# Designing a nanobody against a phage tail fiber assembly protein

The starting design is a nanobody (VHH) modelled against a largely helical surface of a tail fiber assembly protein from unclassified Caudoviricetes.

Target, possibly one domain of the protein: MECRLMTKYYGKVGRSDFGVDSVGIPSAWDGWIEMHAPKPEAGDWYAGENGEWMYGEAPEEIKDRVMAAKSQKMRLLTEANAMINMIEQEAIETPELYVKQVYNPYTDEIDNVNEELEKWHNYRKELIRVDVEAKEIKWPELP

Starting binder: DVQLQASGGGSVQAGGSLRLSCVASQNVSSFLSVGWYRQVPGSQRERVALILSDRTAYAGSVEGRFTISRDNAKNSIYLQMNNLKPEDSAVYYCRAVKGRFYWGQGTQVTVSS

The predicted pose of the binder on its target:
Amino acid sequence: MECRLMTKYYGKVGRSDFGVDSVGIPSAWDGWIEMHAPKPEAGDWYAGENGEWMYGEAPEEIKDRVMAAKSQKMRLLTEANAMINMIEQEAIETPELYVKQVYNPYTDEIDNVNEELEKWHNYRKELIRVDVEAKEIKWPELP
Amino acid sequence: DVQLQASGGGSVQAGGSLRLSCVASQNVSSFLSVGWYRQVPGSQRERVALILSDRTAYAGSVEGRFTISRDNAKNSIYLQMNNLKPEDSAVYYCRAVKGRFYWGQGTQVTVSS
């Protein structure tokens, strides 16, 4: 009687996940799809509905990444707005802690400068411009 | 969540000194600003001393007499109060700013003439 050890390959549709079953435990693969071949070793590949590996970034992982990035951007914007409001309130109460006078040679005027507020406004501008669709996101550093 | 505990209040005669302490549950260097306010019954809390980064600000009535400081290693904020006057009598509160305002419980300072 021949050994019935047959290697099987598994993937999750739209994802880069890859499984190998050399033991034969079918319930371990609930929710997976059997693939016709092992996942290619080089490049980005994801499981197609037809059991073939498709070249490119996994669509379901893109959706997950974009959703997470949108949530993080929203959270950071909320925190930035709260911080800006607190800086503005304290600067009204205690301008000497926040506000300094700086001569502007281009207008020949004295400008009132709130450096902490400028840092947070610049941070918020960079944050608004973050492309949540990008594969790699460089989040602006907190001031 | 930030918790602040103030201590060091007491009774002292005019001209005396007290040192208030405020211990934070988080790293003090993570706050935007920290400082001390005071309140007498029936009045609004008034600013006494604040630190933001390396800058300090004092109410005019305490400038030259009070010194605010912080010790990042001990997560503590201090108010050294010298040459105390009866008008300094109040409940003193520490406050920290990090995404919102956090207040410590007050410590009573009573200066008798």
């Amino acid at each position: 009687m021949e050994c019935r050890l047959m290697t099987k390959y598994y993937g999750k549709v739209g994802r880069s996940d890859f499984g190998v079953d050399s033991v034969g435990i079918p319930s371990a693969w609930d929710g997976w799809i059997e693939m016709h071949a092992p996942k290619p070793e080089a490049g980005d590949w994801y499981a197609g509905e037809n059991g073939e590996w498709m070249y490119g970034e996994a669509p379901e992982e893109i959706k997950d990444r974009v959703m997470a990035a949108k949530s993080q951007k929203m959270r950071l914007l909320t925190e930035a707005n709260a911080m800006i409001n607190m800086i503005e309130q304290e600067a009204i109460e205690t301008p000497e802690l926040y506000v300094k006078q700086v001569y502007n040679p281009y207008t020949d005027e004295i400008d009132n400068v709130n450096e902490e507020l400028e840092k947070w406004h610049n941070y918020r501008k960079e944050l608004i411009r973050v492309d949540v669709e990008a594969k790699e996101i460089k989040w602006p550093e907190l001031p | 969540d930030v918790q602040l505990q103030a201590s060091g209040g007491g009774s002292v005669q005019a001209g005396g000194s007290l040192r208030l302490s405020c211990v934070a549950s988080q790293n003090v260097s993570s706050f935007l600003s920290v400082g001390w306010y005071r309140q007498v019954p029936g009045s609004q809390r008034e600013r006494v001393a604040l630190i933001l980064s390396d800058r300090t600000a004092y109410a005019g009535s305490v400038e030259g007499r009070f010194t605010i400081s912080r010790d990042n290693a001990k997560n503590s904020i201090y108010l050294q109060m010298n040459n105390l006057k009866p008008e300094d009598s109040a409940v003193y509160y520490c406050r920290a700013v990090k995404g919102r305002f956090y207040w410590g419980q007050g410590t009573q300072v009573t200066v008798s003439s």

Numbering runs sequentially along each chain, without an antibody scheme. In the binder's CDR1, Leu32 rests against target Met83, Ile87 and Glu116, and Ser33 hydrogen-bonds to target Glu90. In CDR2, Leu50, Leu52, Arg55 and Ala57 cover target Thr94, Glu96, Leu97 and Tyr98. Framework Arg47 hydrogen-bonds to the target's Thr94 and Glu93 backbone. In CDR3, Arg95 forms a salt bridge with target Glu90, while Val97 and Phe101 meet target Met86.

All structures here are computed rather than measured, as is each verdict on whether a change strengthens, weakens or preserves binding. Each trial changes the best binder so far, called the parent sequence.

## Trial 1: isoleucine in place of Leu50, phenylalanine in place of Leu52

How does CDR2 respond to reshaped hydrophobic side chains?

Prediction: The variant is predicted to bind more weakly. The leucines cover target Thr94, Leu97 and Tyr98, but the variant sits differently, with Phe52 against target Glu79, Met83, Trp120 and Leu142, and Ile50 grazing that tryptophan. Neither change can be blamed alone.

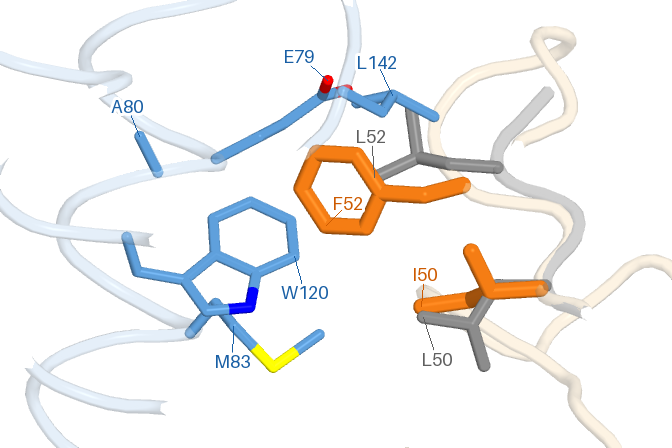
Ile50 and Phe52 with target Met83, Trp120 and Leu142, the old binder overlaid on the new pose (old side chains gray, new orange, target blue). In every panel, a dashed line is a polar contact in that particular model; the discussion ignores those that don't recur across predictions.

## Trial 2: leucine in place of Val97

What does one more carbon do in CDR3?

Prediction: This change is predicted to be helpful and is carried forward. Valine packs against target Met86 alone, whereas leucine also reaches Met83, probably filling the space between these nonpolar side chains better. Binder Tyr37 and Arg47 also gain packing against target Glu93, and binder Leu50 against target Glu90.

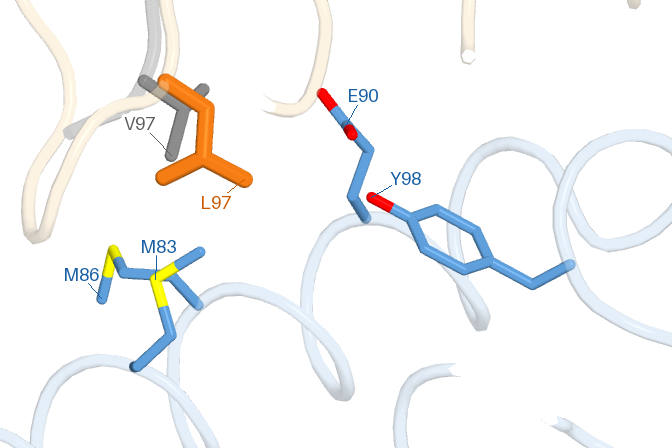
Leucine in place of Val97, with target Met83 and Met86.

## Trial 3: threonine in place of Ser33, glycine in place of Arg55

What follows from changing polar residues in CDR1 and CDR2?

Prediction: The pair is predicted to be very harmful. In the parent sequence, Ser33 hydrogen-bonds to target Glu90 and Arg55 to the backbone of target Leu97. The variant cannot be placed reliably. Glycine has no side chain to make arginine's bond, but threonine may contribute too.

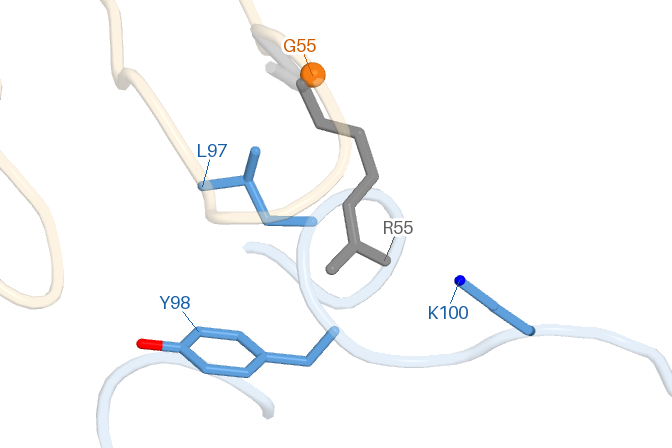
Glycine in place of Arg55, overlaid on the earlier pose, with target Leu97, Tyr98 and Lys100.

## Trial 4: tryptophan in place of both Leu52 and Gly99

How do large rings fare in CDR2 and CDR3?

Prediction: This design is predicted to bind much more weakly. Leu52 normally lies against target Leu97 and Tyr98, and Gly99 skims target Ala82, Met83 and Met86. No dependable pose emerges, so contacts cannot show which tryptophan is responsible.

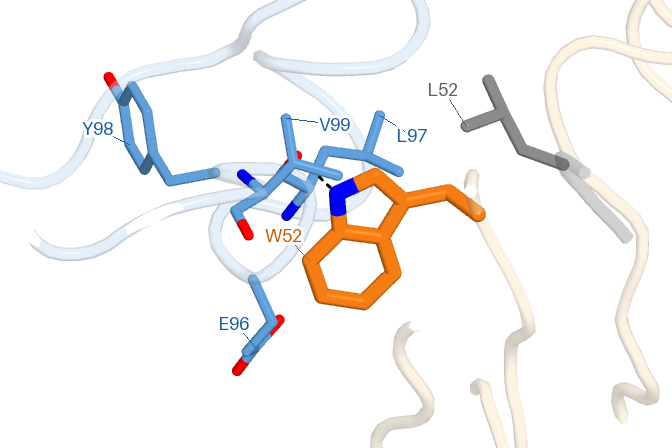
Tryptophan in place of Leu52, with target Leu97 and Tyr98.

## Trial 5: glutamine in place of Ala57, proline in place of Tyr58

What happens when the end of CDR2 changes?

Prediction: Binding is predicted to stay about the same, and the parent sequence stands. Both original residues lie by target Glu96. In a different pose, Gln57 hydrogen-bonds to the backbone of target Leu142, while Pro58 makes no lasting contact. The new contacts may offset the old.

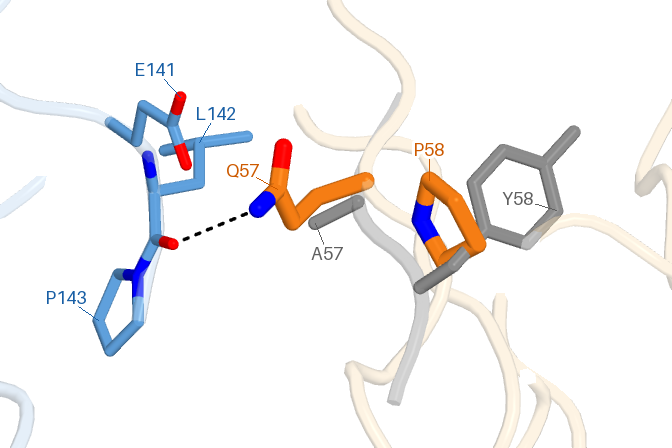
Gln57 and Pro58 with target Glu141, Leu142 and Pro143, the old binder overlaid on the new pose.

## Trial 6: glycine in place of Arg100

Does this CDR3 charge matter?

Prediction: Removing it is predicted to be harmless, though the change is not kept. Either residue merely brushes target Met86, so the arginine probably contributes little.

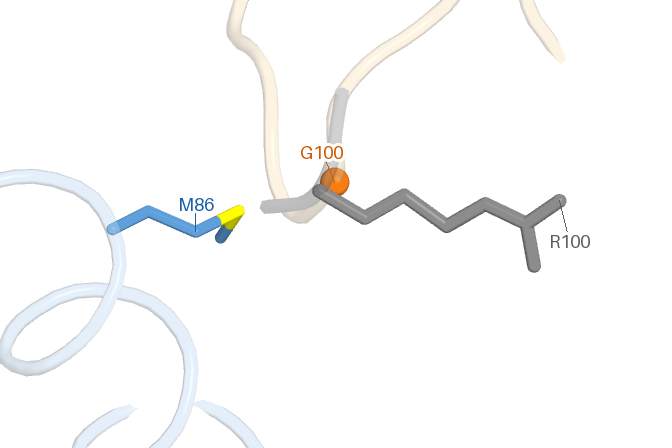
Glycine in place of Arg100, with target Met86.

## Trial 7: histidine in place of Ser33

What does a larger polar residue do in CDR1?

Prediction: It is predicted to be harmful. Histidine trades serine's hydrogen bond to target Glu90 for packing against target Glu90, Leu97 and Tyr98, plus a hydrogen bond to that tyrosine. Meanwhile, binder Tyr37 and Arg47 lose contacts with target Glu93. The gains apparently fail to cover the losses at the glutamates.

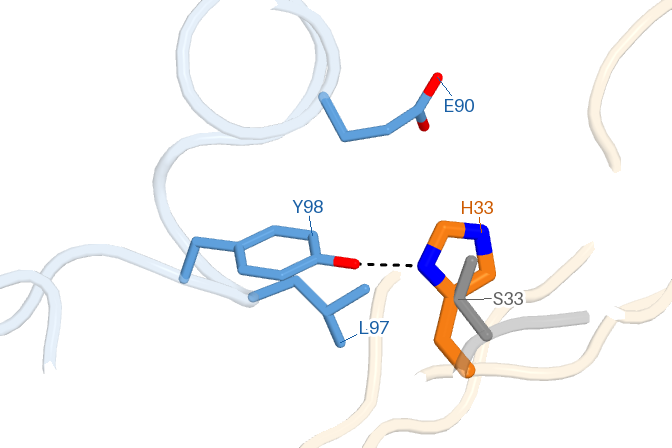
Histidine in place of Ser33, with target Glu90, Leu97 and Tyr98.

## Trial 8: tyrosine in place of Leu52

How does an aromatic residue fare here on its own?

Prediction: The binder is predicted to bind far more weakly. Leucine's fit against target Leu97 and Tyr98 gives way to no trustworthy pose. All three variants with a ring here fare worse, suggesting limited room, although only this one isolates the position.

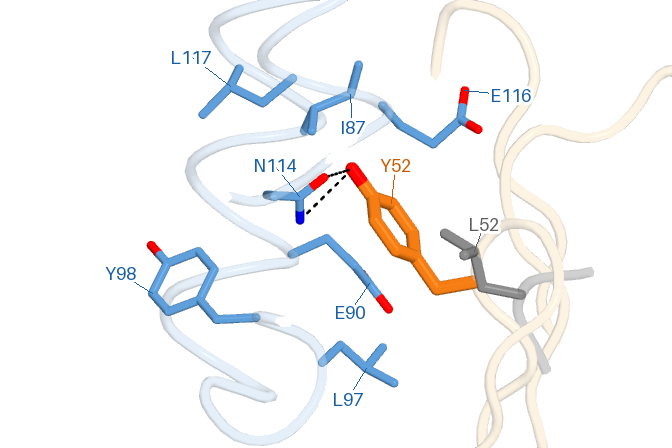
Tyrosine in place of Leu52, with target Ile87, Leu97 and Tyr98.

## Trial 9: phenylalanine in place of Leu50, leucine in place of Phe101

What if CDR2 and CDR3 exchange these side chains?

Prediction: The exchange is predicted to be harmful. Leu50 contacts target Glu90, Thr94 and Leu97, whereas Phe50, in an altered pose, meets target Trp120 and Leu142. Leu101 retains target Met86 and adds Glu90. Leaving the original CDR2 patch may explain the loss.

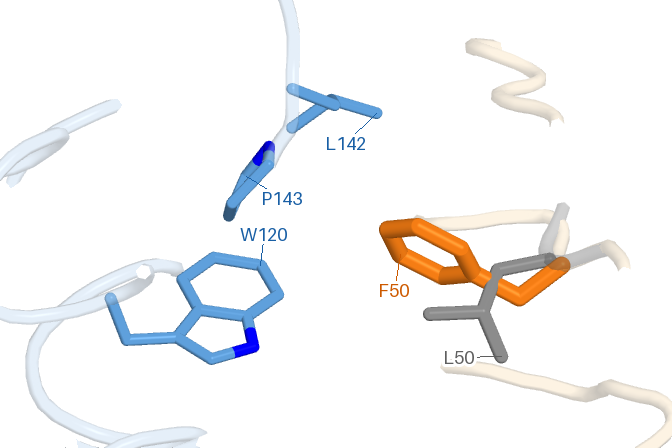
Phenylalanine in place of Leu50, with target Trp120 and Leu142, the old binder overlaid on the new pose.

## Trial 10: phenylalanine in place of Gly99

What comes of giving this CDR3 position a ring?

Prediction: The variant is predicted to bind more tightly and becomes the parent sequence. Where glycine hardly reaches the target, phenylalanine lies against target Glu79, Met83 and Trp120, plausibly burying exposed nonpolar surface. Binder Leu32 also gains target Tyr98, while binder Arg47 loses its packing against target Glu93.

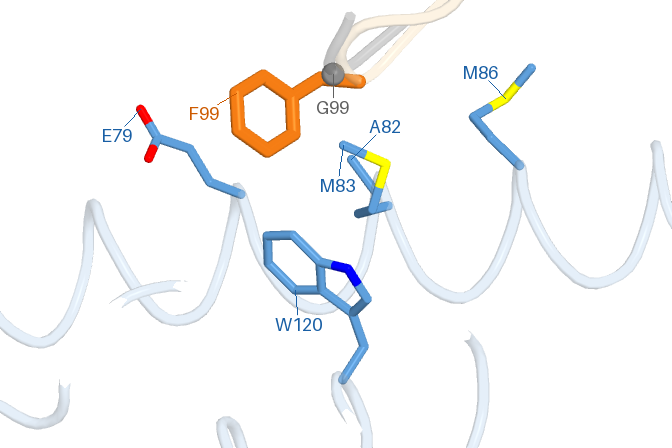
Phenylalanine in place of Gly99, with target Glu79, Met83 and Trp120.

## Trial 11: glycine in place of Arg55, aspartate in place of Phe101

How does a more negative binder fare?

Prediction: These changes are predicted to be very harmful, and no reliable pose is found. Glycine removes Arg55's hydrogen bonds to the target backbone at Glu96, Leu97 and Val99. Aspartate puts a charge where a ring covers target Met86, near acidic target residues. Either could be costly.

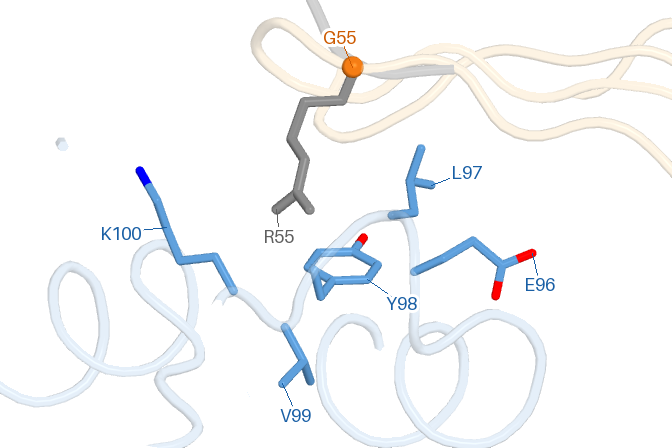
Glycine in place of Arg55, overlaid on the earlier pose, with target Glu96, Leu97 and Val99.

## Trial 12: threonine in place of Leu50, tryptophan in place of Phe101

What if one side chain shrinks while another grows?

Prediction: The result is predicted to bind more weakly. Of leucine's target partners, Thr50 keeps Leu97 but loses Glu90 and Thr94. Trp101 keeps target Met86 and adds Glu90, whose hydrogen bond to binder Ser33 disappears. These losses may be the cause, but neither change is isolated.

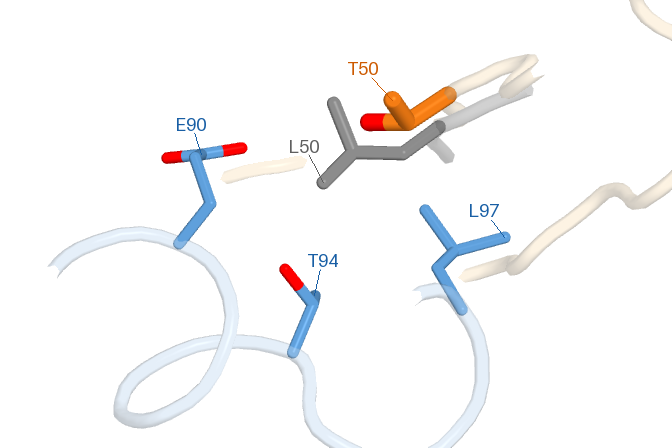
Threonine in place of Leu50, with target Glu90, Thr94 and Leu97.

## Trial 13: leucine in place of Ile51

Does branching matter at this CDR2 position?

Prediction: The change is predicted to be harmless but is not adopted. Both isomers only graze target Leu97, consistent with a peripheral role.

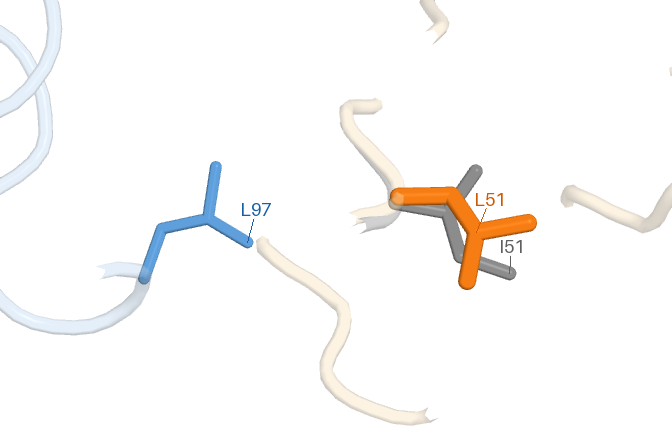
Leucine in place of Ile51, with target Leu97.

## Trial 14: arginine in place of Ser53, tyrosine in place of Phe99

What do a CDR2 charge and a CDR3 hydroxyl do?

Prediction: Together they are predicted to be helpful, and both are kept. Ser53 has no stable target contact, but Arg53 forms a salt bridge with target Glu116 and hydrogen-bonds to the backbone of target Pro143, despite the target's positive Lys119 nearby. Tyr99 keeps phenylalanine's partners, and binder Arg95 gains a salt bridge with target Glu93. The new polar contacts are a plausible cause, though neither change is tested alone.

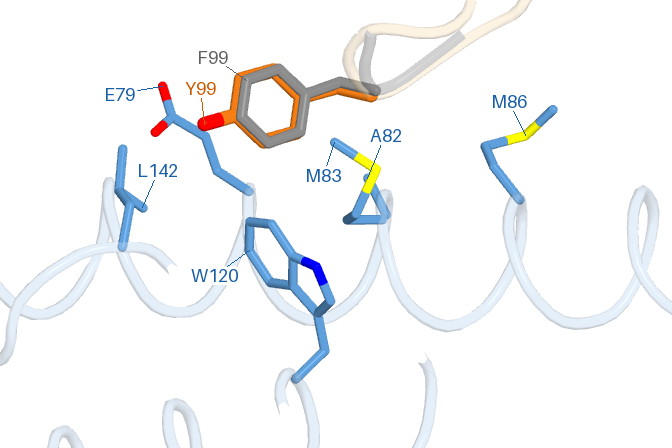
Tyrosine in place of Phe99, with target Glu79, Met83 and Trp120.

## Trial 15: valine in place of Leu32, isoleucine in place of binder Leu97

How do beta-branched residues compare with leucine in CDR1 and CDR3?

Prediction: The variant is predicted to bind much more weakly. Val32 keeps target Met83 and Ile87 but loses Glu116, and Ile97 keeps target Met86 but loses Met83. Binder Tyr37 and Arg95 also let go of target Glu93. Branching nearer the backbone may shorten the reach of either side chain.

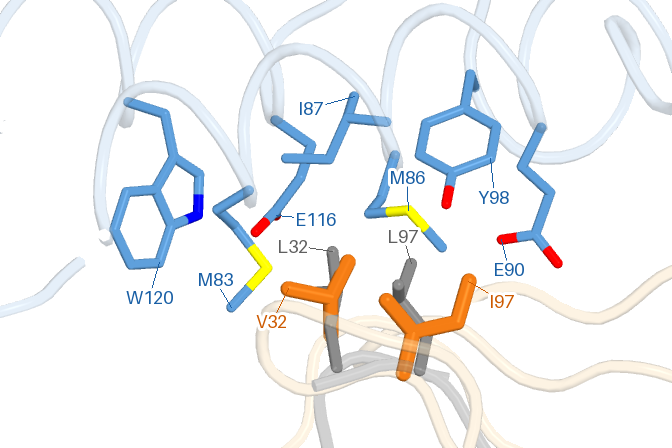
Binder Val32 and Ile97, with target Met83, Met86, Ile87 and Glu116.

## The resulting design

The best design comes from trial 14, with arginine in place of Ser53, leucine in place of Val97 and tyrosine in place of Gly99. It is predicted to bind far more tightly than the start, with moderate confidence in the modelled interface.

Final binder: DVQLQASGGGSVQAGGSLRLSCVASQNVSSFLSVGWYRQVPGSQRERVALILRDRTAYAGSVEGRFTISRDNAKNSIYLQMNNLKPEDSAVYYCRALKYRFYWGQGTQVTVSS

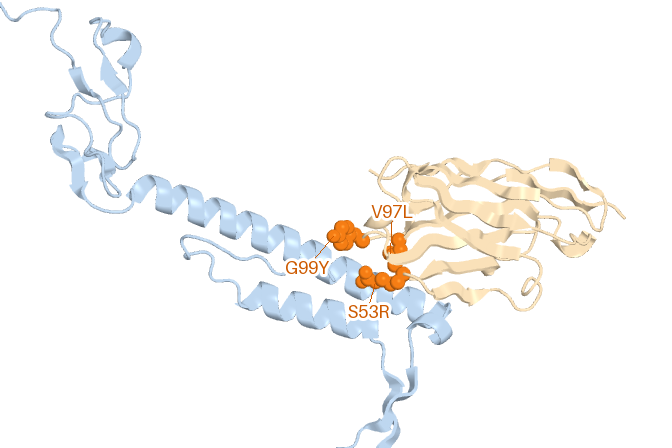
The final complex, with the target pale blue, the binder pale orange and side chains that differ from the start as orange spheres.

## What this target wants from a binder

The predictions favor covering two hydrophobic patches. Around target Met83, Met86, Ile87 and Trp120, they favor leucines at binder positions 32 and 97, phenylalanine or tyrosine at 99, and keeping Phe101. Around target Leu97 and Tyr98, they favor leucines at binder positions 50 and 52.

They also favor polar partners for the target's Glu90, Glu93, Glu96 and Glu116, supplied by the binder's small Ser33, its Tyr37 and its arginines at 47, 53 and 95, while binder Arg55 holds the target backbone.

The predictions argue against rings at binder position 52 and histidine at 33. On the evidence of paired changes only, they also discourage replacing Leu50, glycine at 55, aspartate at 101, and beta-branching at 32 and 97.